A lone phenylalanine sits among valines and acidic side chains where a helix and a strand form the binding site of our target, a HalOD1 output domain-containing protein from Halorussus. The binder is a nanobody. Every structure and effect described here is a model's prediction, plausible but untested by experiment.

Target sequence: MIDDSDSRLGRVEHDPTTGTYYTNHAGEDAPPSAVVPNALAEITDRRIESLRPLQQVVDPDALDQVFDESAVDDADEVDVSFVYVGFEVNVSSSGVIVLEPVDDEE

Starting nanobody: QVQLVESGGGLVQAGGSLRLSCAASGSISDGDDVGWYRQAPGKQRELVAAIISYNLYVYADSVKGRFTISRDNAKNTVYLQMNSLKPGDTAVYYCNLRRKTSGRVDDYWGQGTQVTVSS

The predicted pose of the binder on its target:
């Protein structure tokens, strides 16, 4: 009963003060490899199939496994960074994904 | 079968920089994960930085923005550039190579290099 029409993957929040976008990854139902392309499609107002496939930039399974392999306590938090579709993407073990435009030609 | 030898550690003042190197005795392949871990006295070994699947860069929150991992597969070498060092970075730093085959994981570790940051 919680399948609200706004529950699609990659739903982003925008901080206009910093120009930064935020979204979340959540376990096997919302892994980073699924969330990131959907978020960037929304941010760029493009169809997801028009984006460079994530697989051409990073290994999607390896990305997801970083957060599956680290069944870690609070003291062992990590994050992953890569550039994709003109954004620097940071995925944190906290569940937060930060997306910032890189300073380069649009 | 893979031997890893770290170098570049030493004593440095806070705010200084060091560059660690890790030489592998065999080839590093694209499927290998490479990384740097550290262990301070009385603490468990913790991840510092890793490159997973060649181009996925992972950093501990405590070093993000100050440390940079890189690798040169032609030289079978992994590097850790450490800038803006703090006394809390004092630890033994270990190089790791993780090789995955058919659901099996093989870990190779170096013997470590001491980094000491004085205030």
């Amino acid at each position: 009963m919680i399948d609200d029409s706004d529950s699609r993957l990659g739903r982003v929040e925008h901080d206009p003060t910093t120009g930064t976008y935020y979204t979340n990854h959540a376990g096997e139902d919302a892994p980073p490899s699924a969330v990131v392309p959907n978020a960037l499609a929304e941010i760029t107002d493009r169809r997801i199939e028009s984006l460079r496939p994530l697989q051409q930039v990073v290994d999607p399974d390896a990305l997801d496994q970083v957060f599956d392999e680290s069944a870690v306590d609070d003291a062992d938090e990590v994050d992953v960074s890569f550039v994709y579709v003109g954004f620097e993407v940071n995925v944190s073990s906290s569940g937060v994904i930060v997306l910032e435009p890189v300073d380069d030609e649009e | 079968q893979v031997q890893l030898v770290e170098s570049g550690g030493g004593l440095v003042q806070a705010g200084g920089s060091l560059r660690l190197s890790c030489a592998a005795s065999g080839s590093i392949s694209d499927g290998d994960d490479v990384g740097w871990y550290r262990q301070a006295p009385g603490k468990q070994r913790e991840l510092v930085a890793a490159i997973i699947s060649y181009n996925l860069y992972v950093y501990a929150d405590s070093v993000k923005g100050r440390f940079t991992i890189s690798r040169d597969n032609a030289k079978n070498t992994v590097y850790l550039q450490m800038n803006s060092l703090k006394p809390g970075d004092t630890a033994v730093y270990y190089c790791n190579l993780r090789r995955k085959t058919s659901g099996r994981v093989d870990d190779y570790w170096g013997q470590g290099t001491q980094v000491t940051v004085s205030s």

Numbering runs sequentially along each chain, not by an antibody scheme. Each candidate is built on the best design so far, the baseline, and compared with it.

Q: Up, down or flat: what does N55S do to predicted binding?

A: Down. In the binder's CDR2, Asn55 hydrogen-bonds to the backbone of target Val57. With serine, the model cannot place the nanobody reliably. Perhaps the shorter side chain fails to reach that backbone. We keep asparagine.

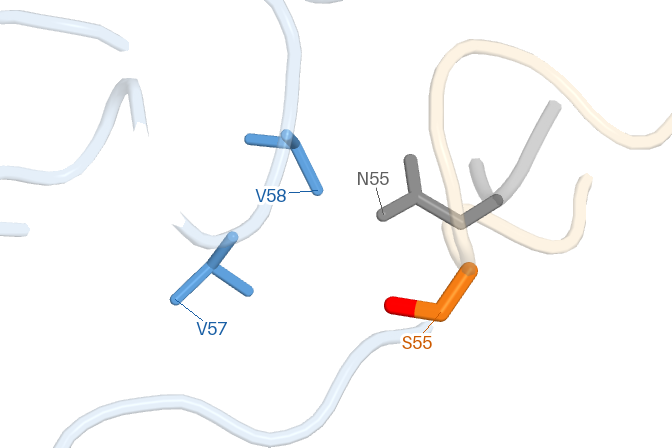
N55S, with the old side chain in gray, the new one in orange, and target Val57 and Val58 in blue. Dashes in these pictures mark polar contacts in a single prediction; the text follows the consensus of the predictions, so the two can differ.

Q: Is Y57L expected to weaken or strengthen the association?

A: Weaken it. Binder Tyr57, in CDR2, pairs backbone to backbone with target Ser81. Leucine could make the same bond, yet no dependable complex emerges, so that contact alone does not explain the loss.

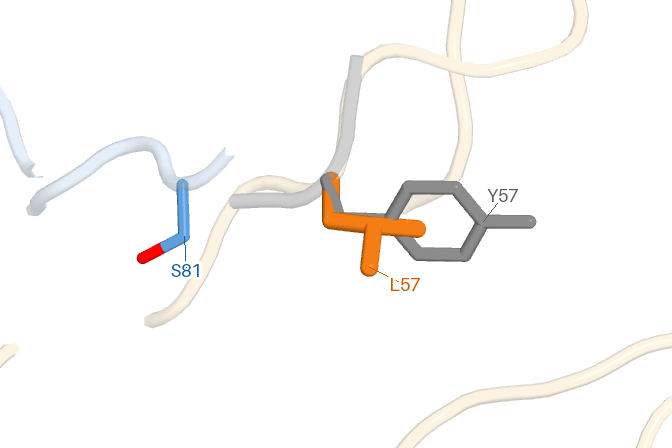
Y57L beside target Ser81.

Q: Does computed binding rise after Y59F?

A: No, it stays about flat. Either residue at this CDR2 position makes a main-chain hydrogen bond with target Asp79, suggesting that the tyrosine hydroxyl adds little. The baseline stands.

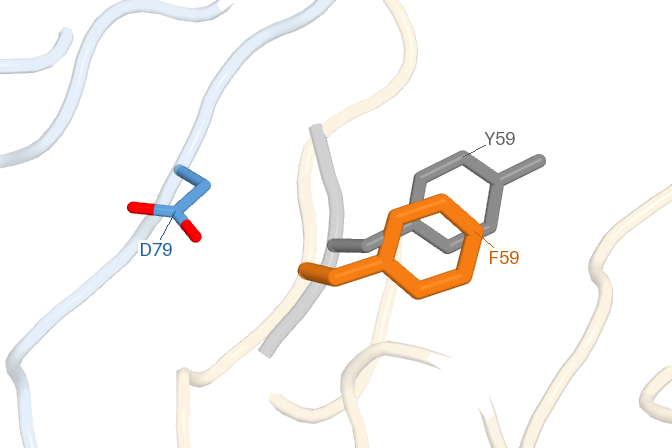
Y59F beside target Asp79.

Q: Is the S53T candidate likely to gain or lose affinity?

A: Likely to lose it. Binder Ser53, in CDR2, hydrogen-bonds to target Asp59. Threonine keeps a hydroxyl, but the binding geometry becomes uncertain, possibly because a branch so near the backbone fits poorly. Serine stays.

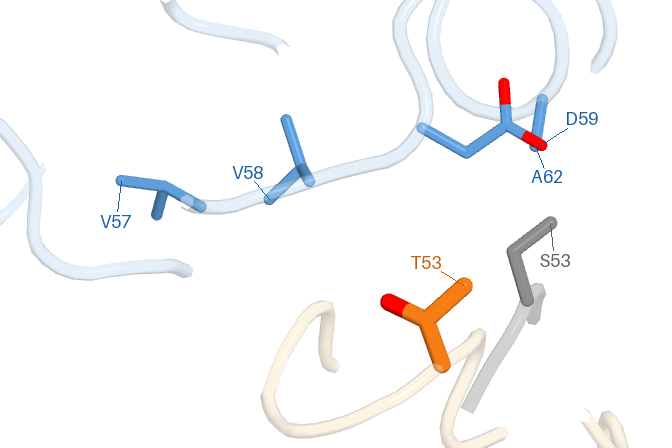
S53T with target Val57, Val58, Asp59 and Ala62.

Q: Might Y57G be expected to bind more poorly?

A: Yes, poorer binding is expected. Binder Tyr57 pairs with target Ser81, whereas the glycine candidate finds no convincing placement. Glycine's flexibility, or the missing ring, may unsettle the paired strand.

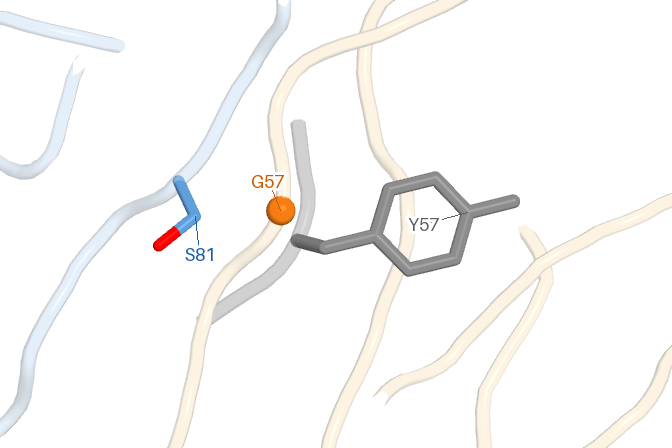
Y57G beside target Ser81.

Q: True or false: V58D strengthens predicted binding?

A: False; it is predicted to weaken. The binder's Val58, in CDR2, rests against target Val66, Val78 and Val80. Aspartate leaves the docking unresolved, probably because burying a charge among valines is costly. The starting design is still our baseline.

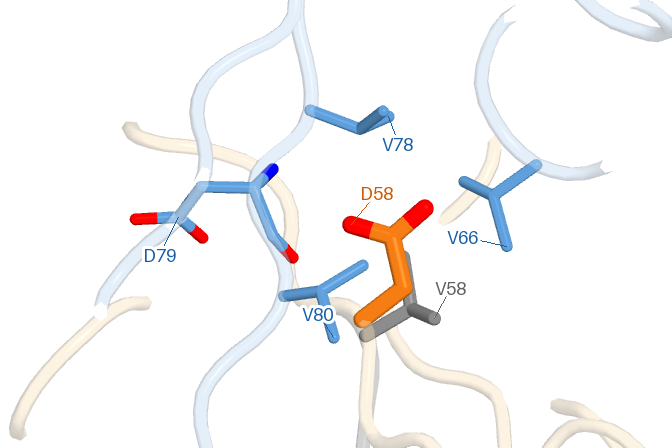
V58D, overlaid on the earlier design's pose, with target Val66, Val78, Asp79 and Val80.

Q: Up, down or flat: where does L56A take modelled binding?

A: Up, by a large margin. Binder Leu56, in CDR2, touches target Val58, Ala62, Leu63, Val80 and the lone phenylalanine, Phe82. Alanine retains only Phe82, but its neighbours engage. Binder Ile52 meets target Ala62, while binder Ser53 leans on target Val58 and hydrogen-bonds to the backbone of target Asp59. Binder Val58 gives up target Val78.

Leucine may have been propping the surfaces apart, so a residue with many contacts can still be too large. The L56A candidate becomes the baseline.

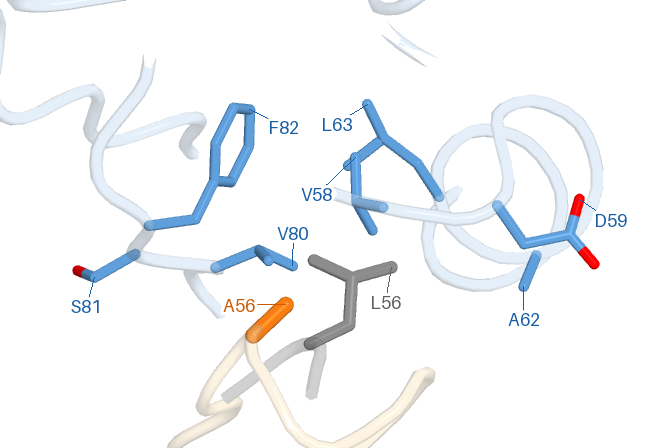
L56A with target Val58, Ala62, Leu63, Val80 and Phe82.

Q: Should we expect N55L to weaken or strengthen the association?

A: Weaken it greatly. Binder Asn55's hydrogen bond to the backbone of target Val57 gives way to nonpolar contact with that residue. Binder Ile52 and Ala56 both reach target Val58, without making up the loss. Since serine also fared badly, this position seems to need both asparagine's reach and its polar amide.

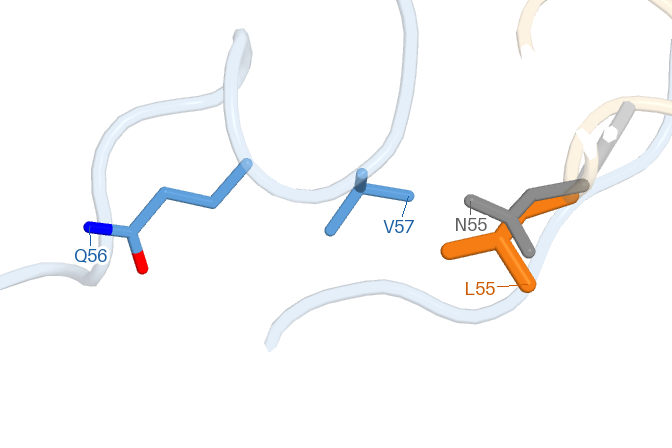
N55L with target Gln56 and Val57.

Q: Does predicted binding rise after Y57W?

A: Yes, it rises. Tryptophan preserves the backbone pairing with target Ser81. Elsewhere, binder Ile52 gains contact with target Val58, and framework Glu46 hydrogen-bonds to the backbone of target Asp76. Given the results with leucine and glycine, a large aromatic side chain may help indirectly by steadying CDR2. Y57W joins L56A in the baseline.

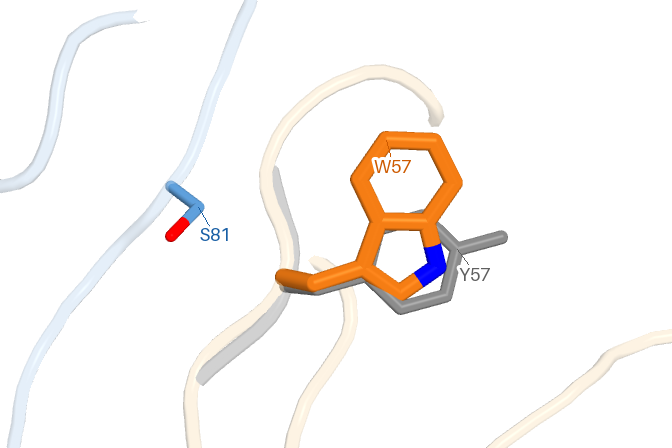
Y57W beside target Ser81.

Q: Is a candidate with both D33F and Y54T likely to gain or lose affinity?

A: Likely to gain it. In CDR1, Asp33 only grazes target Ala62, and Phe33 brushes both Ala62 and Val66. Position 54, in CDR2, has no lasting target contact before or after. Framework Leu47 now meets target Val66 and CDR3 Arg98 hydrogen-bonds to target Gln65, while binder Ser53 loses its packing against target Val58.

Removing a negative charge near an acidic target could help, but neither replacement is tested alone, so we cannot divide the credit. Both enter the baseline.

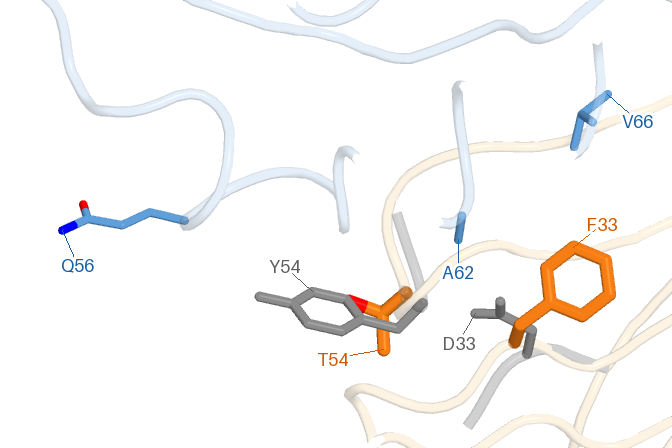
D33F and Y54T with target Gln56, Ala62 and Val66.

Q: Might I52Y be expected to bind more poorly?

A: Yes, far poorer binding is expected. Binder Ile52, in CDR2, nestles against target Val58 and Ala62. With tyrosine, the model settles on no trustworthy arrangement, suggesting that this nonpolar spot cannot take a bulky ring with a polar tip.

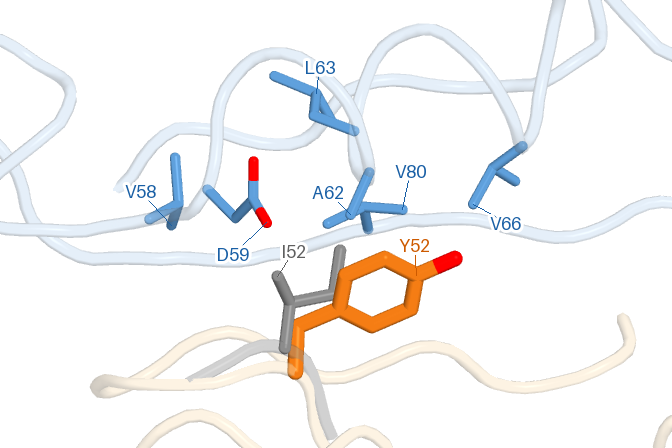
I52Y with target Val58, Ala62, Leu63 and Val66.

Q: True or false: I52K together with A56L strengthens predicted binding?

A: False; it is predicted to be much weaker. In the baseline, binder Ile52 contacts target Val58 and Ala62, and binder Ala56 contacts target Val58 and Phe82. The pair brings charge and bulk to this hydrophobic patch, and the complex is no longer well defined. This candidate alone cannot tell us which replacement is responsible.

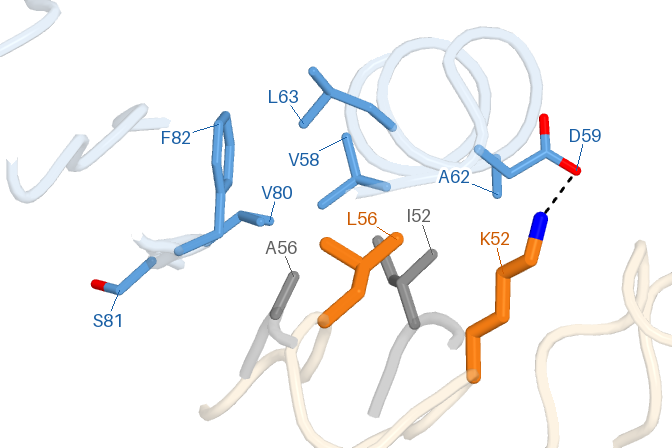
I52K and A56L with target Val58, Ala62, Val80 and Phe82.

Q: Up, down or flat: how does I52K alone affect computed binding?

A: Sharply down. Even with Ala56 retained, the binder has no reliable placement, so lysine suffices for a large loss. The target is acidic, but the spot formed by its Val58 and Ala62 is nonpolar and probably offers little to a buried charge. Isoleucine stays.

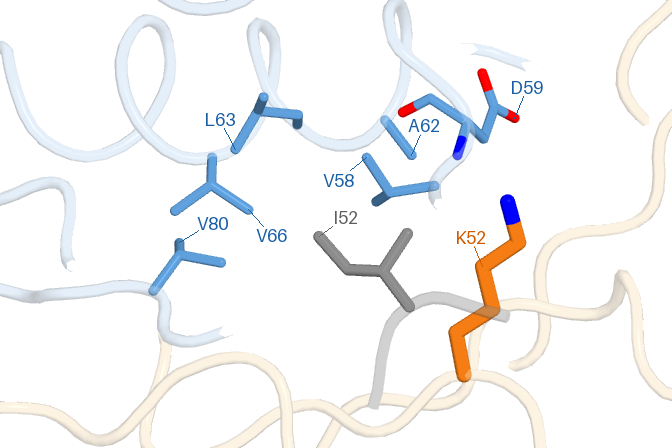
I52K, overlaid on the earlier design's pose, with target Val58, Asp59 and Ala62.

Q: Is R98E predicted to weaken or strengthen the association?

A: Weaken it. Binder Arg98, in CDR3, forms a salt bridge with target Glu69 and a hydrogen bond with target Gln65. Glutamate makes neither and merely skims Gln65, while binder Leu47 loses target Val66. Here a positive charge has a partner, which likely explains the cost of reversing it.

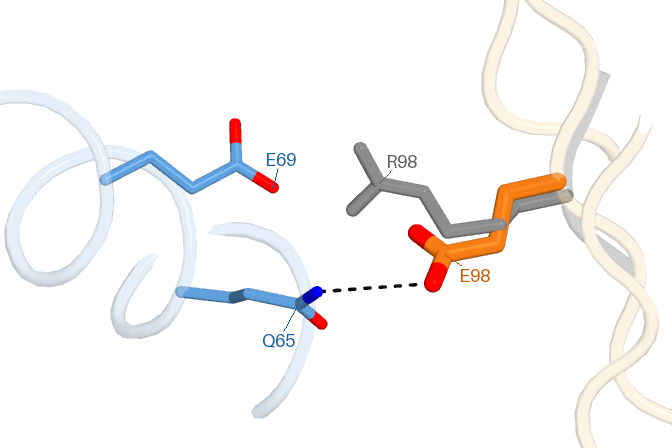
R98E with target Gln65 and Glu69.

Q: Does modelled binding rise after Y59E?

A: No, it stays roughly flat. The backbone bond to target Asp79 survives, although the new glutamate puts a like charge nearby and framework Lys64 no longer packs against that aspartate. As with phenylalanine, the main chain appears to be what matters. We retain tyrosine.

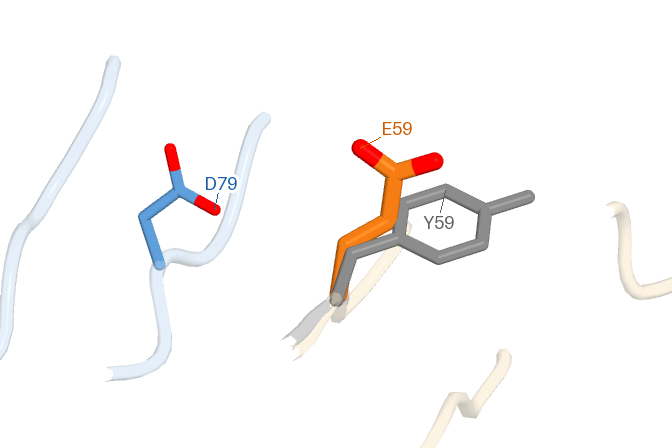
Y59E beside target Asp79.

Q: Is the S53N candidate likely to gain or lose affinity?

A: Likely neither; affinity probably holds. In this baseline, binder Ser53 only lightly touches target Val57, Val58 and Asp59. Asparagine hydrogen-bonds to the backbone of Asp59, which may just repay the cost of taking its amide out of water. The baseline is unchanged.

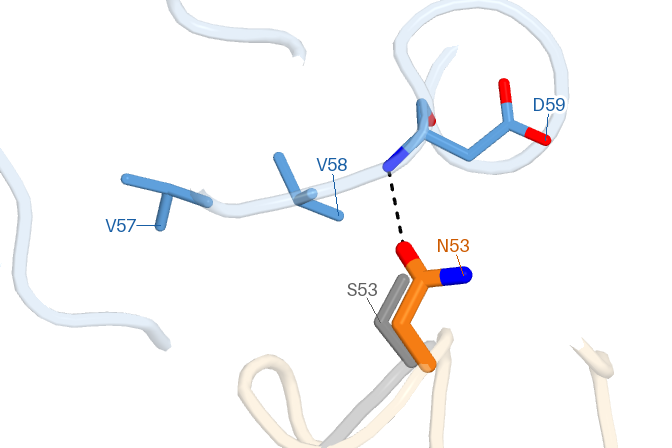
S53N with target Val57, Val58 and Asp59.

The best design overall carries D33F, Y54T, L56A and Y57W. It is predicted to bind far better than the starting nanobody, and its interface is modelled with confidence.

Final nanobody: QVQLVESGGGLVQAGGSLRLSCAASGSISDGDFVGWYRQAPGKQRELVAAIISTNAWVYADSVKGRFTISRDNAKNTVYLQMNSLKPGDTAVYYCNLRRKTSGRVDDYWGQGTQVTVSS

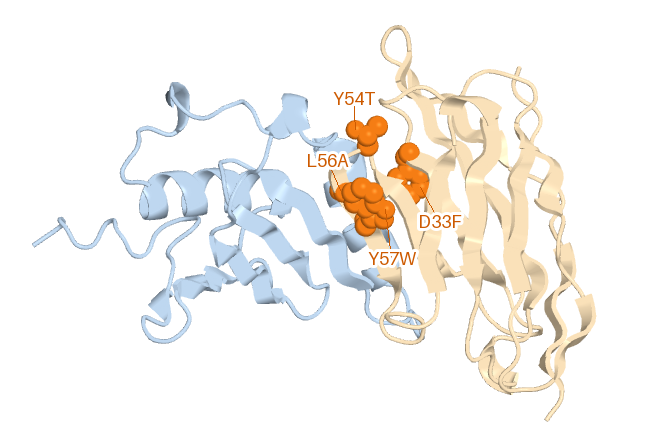
The whole final complex, with the target in pale blue, the binder in pale orange and the side chains that differ from the start as orange spheres.

What, then, does this target want? The predictions favor a CDR2 that pairs with the target's strand, joining binder positions 57 and 59 to target Ser81 and Asp79 through the backbone. Position 57 does best with an aromatic residue, especially tryptophan, while 59 tolerates tyrosine, phenylalanine or glutamate. Against the hydrophobic patch, the binder is best served by Ile52, Val58 and a small Ala56, with Asn55 reaching the target backbone and serine or asparagine at 53. Binder Phe33 and Thr54 are supported only as a pair.

Around that core, the modelled interface matches positive side chains to acids: binder Arg98 to target Glu69, binder Lys64 to target Asp79, and binder Lys100 to target Asp59 and Asp61, though only the arginine is probed here. On the binder, the predictions argue against tyrosine or lysine at 52, threonine at 53, serine or leucine at 55, leucine at 56, loss of the ring at 57, and negative charge at 58 or 98.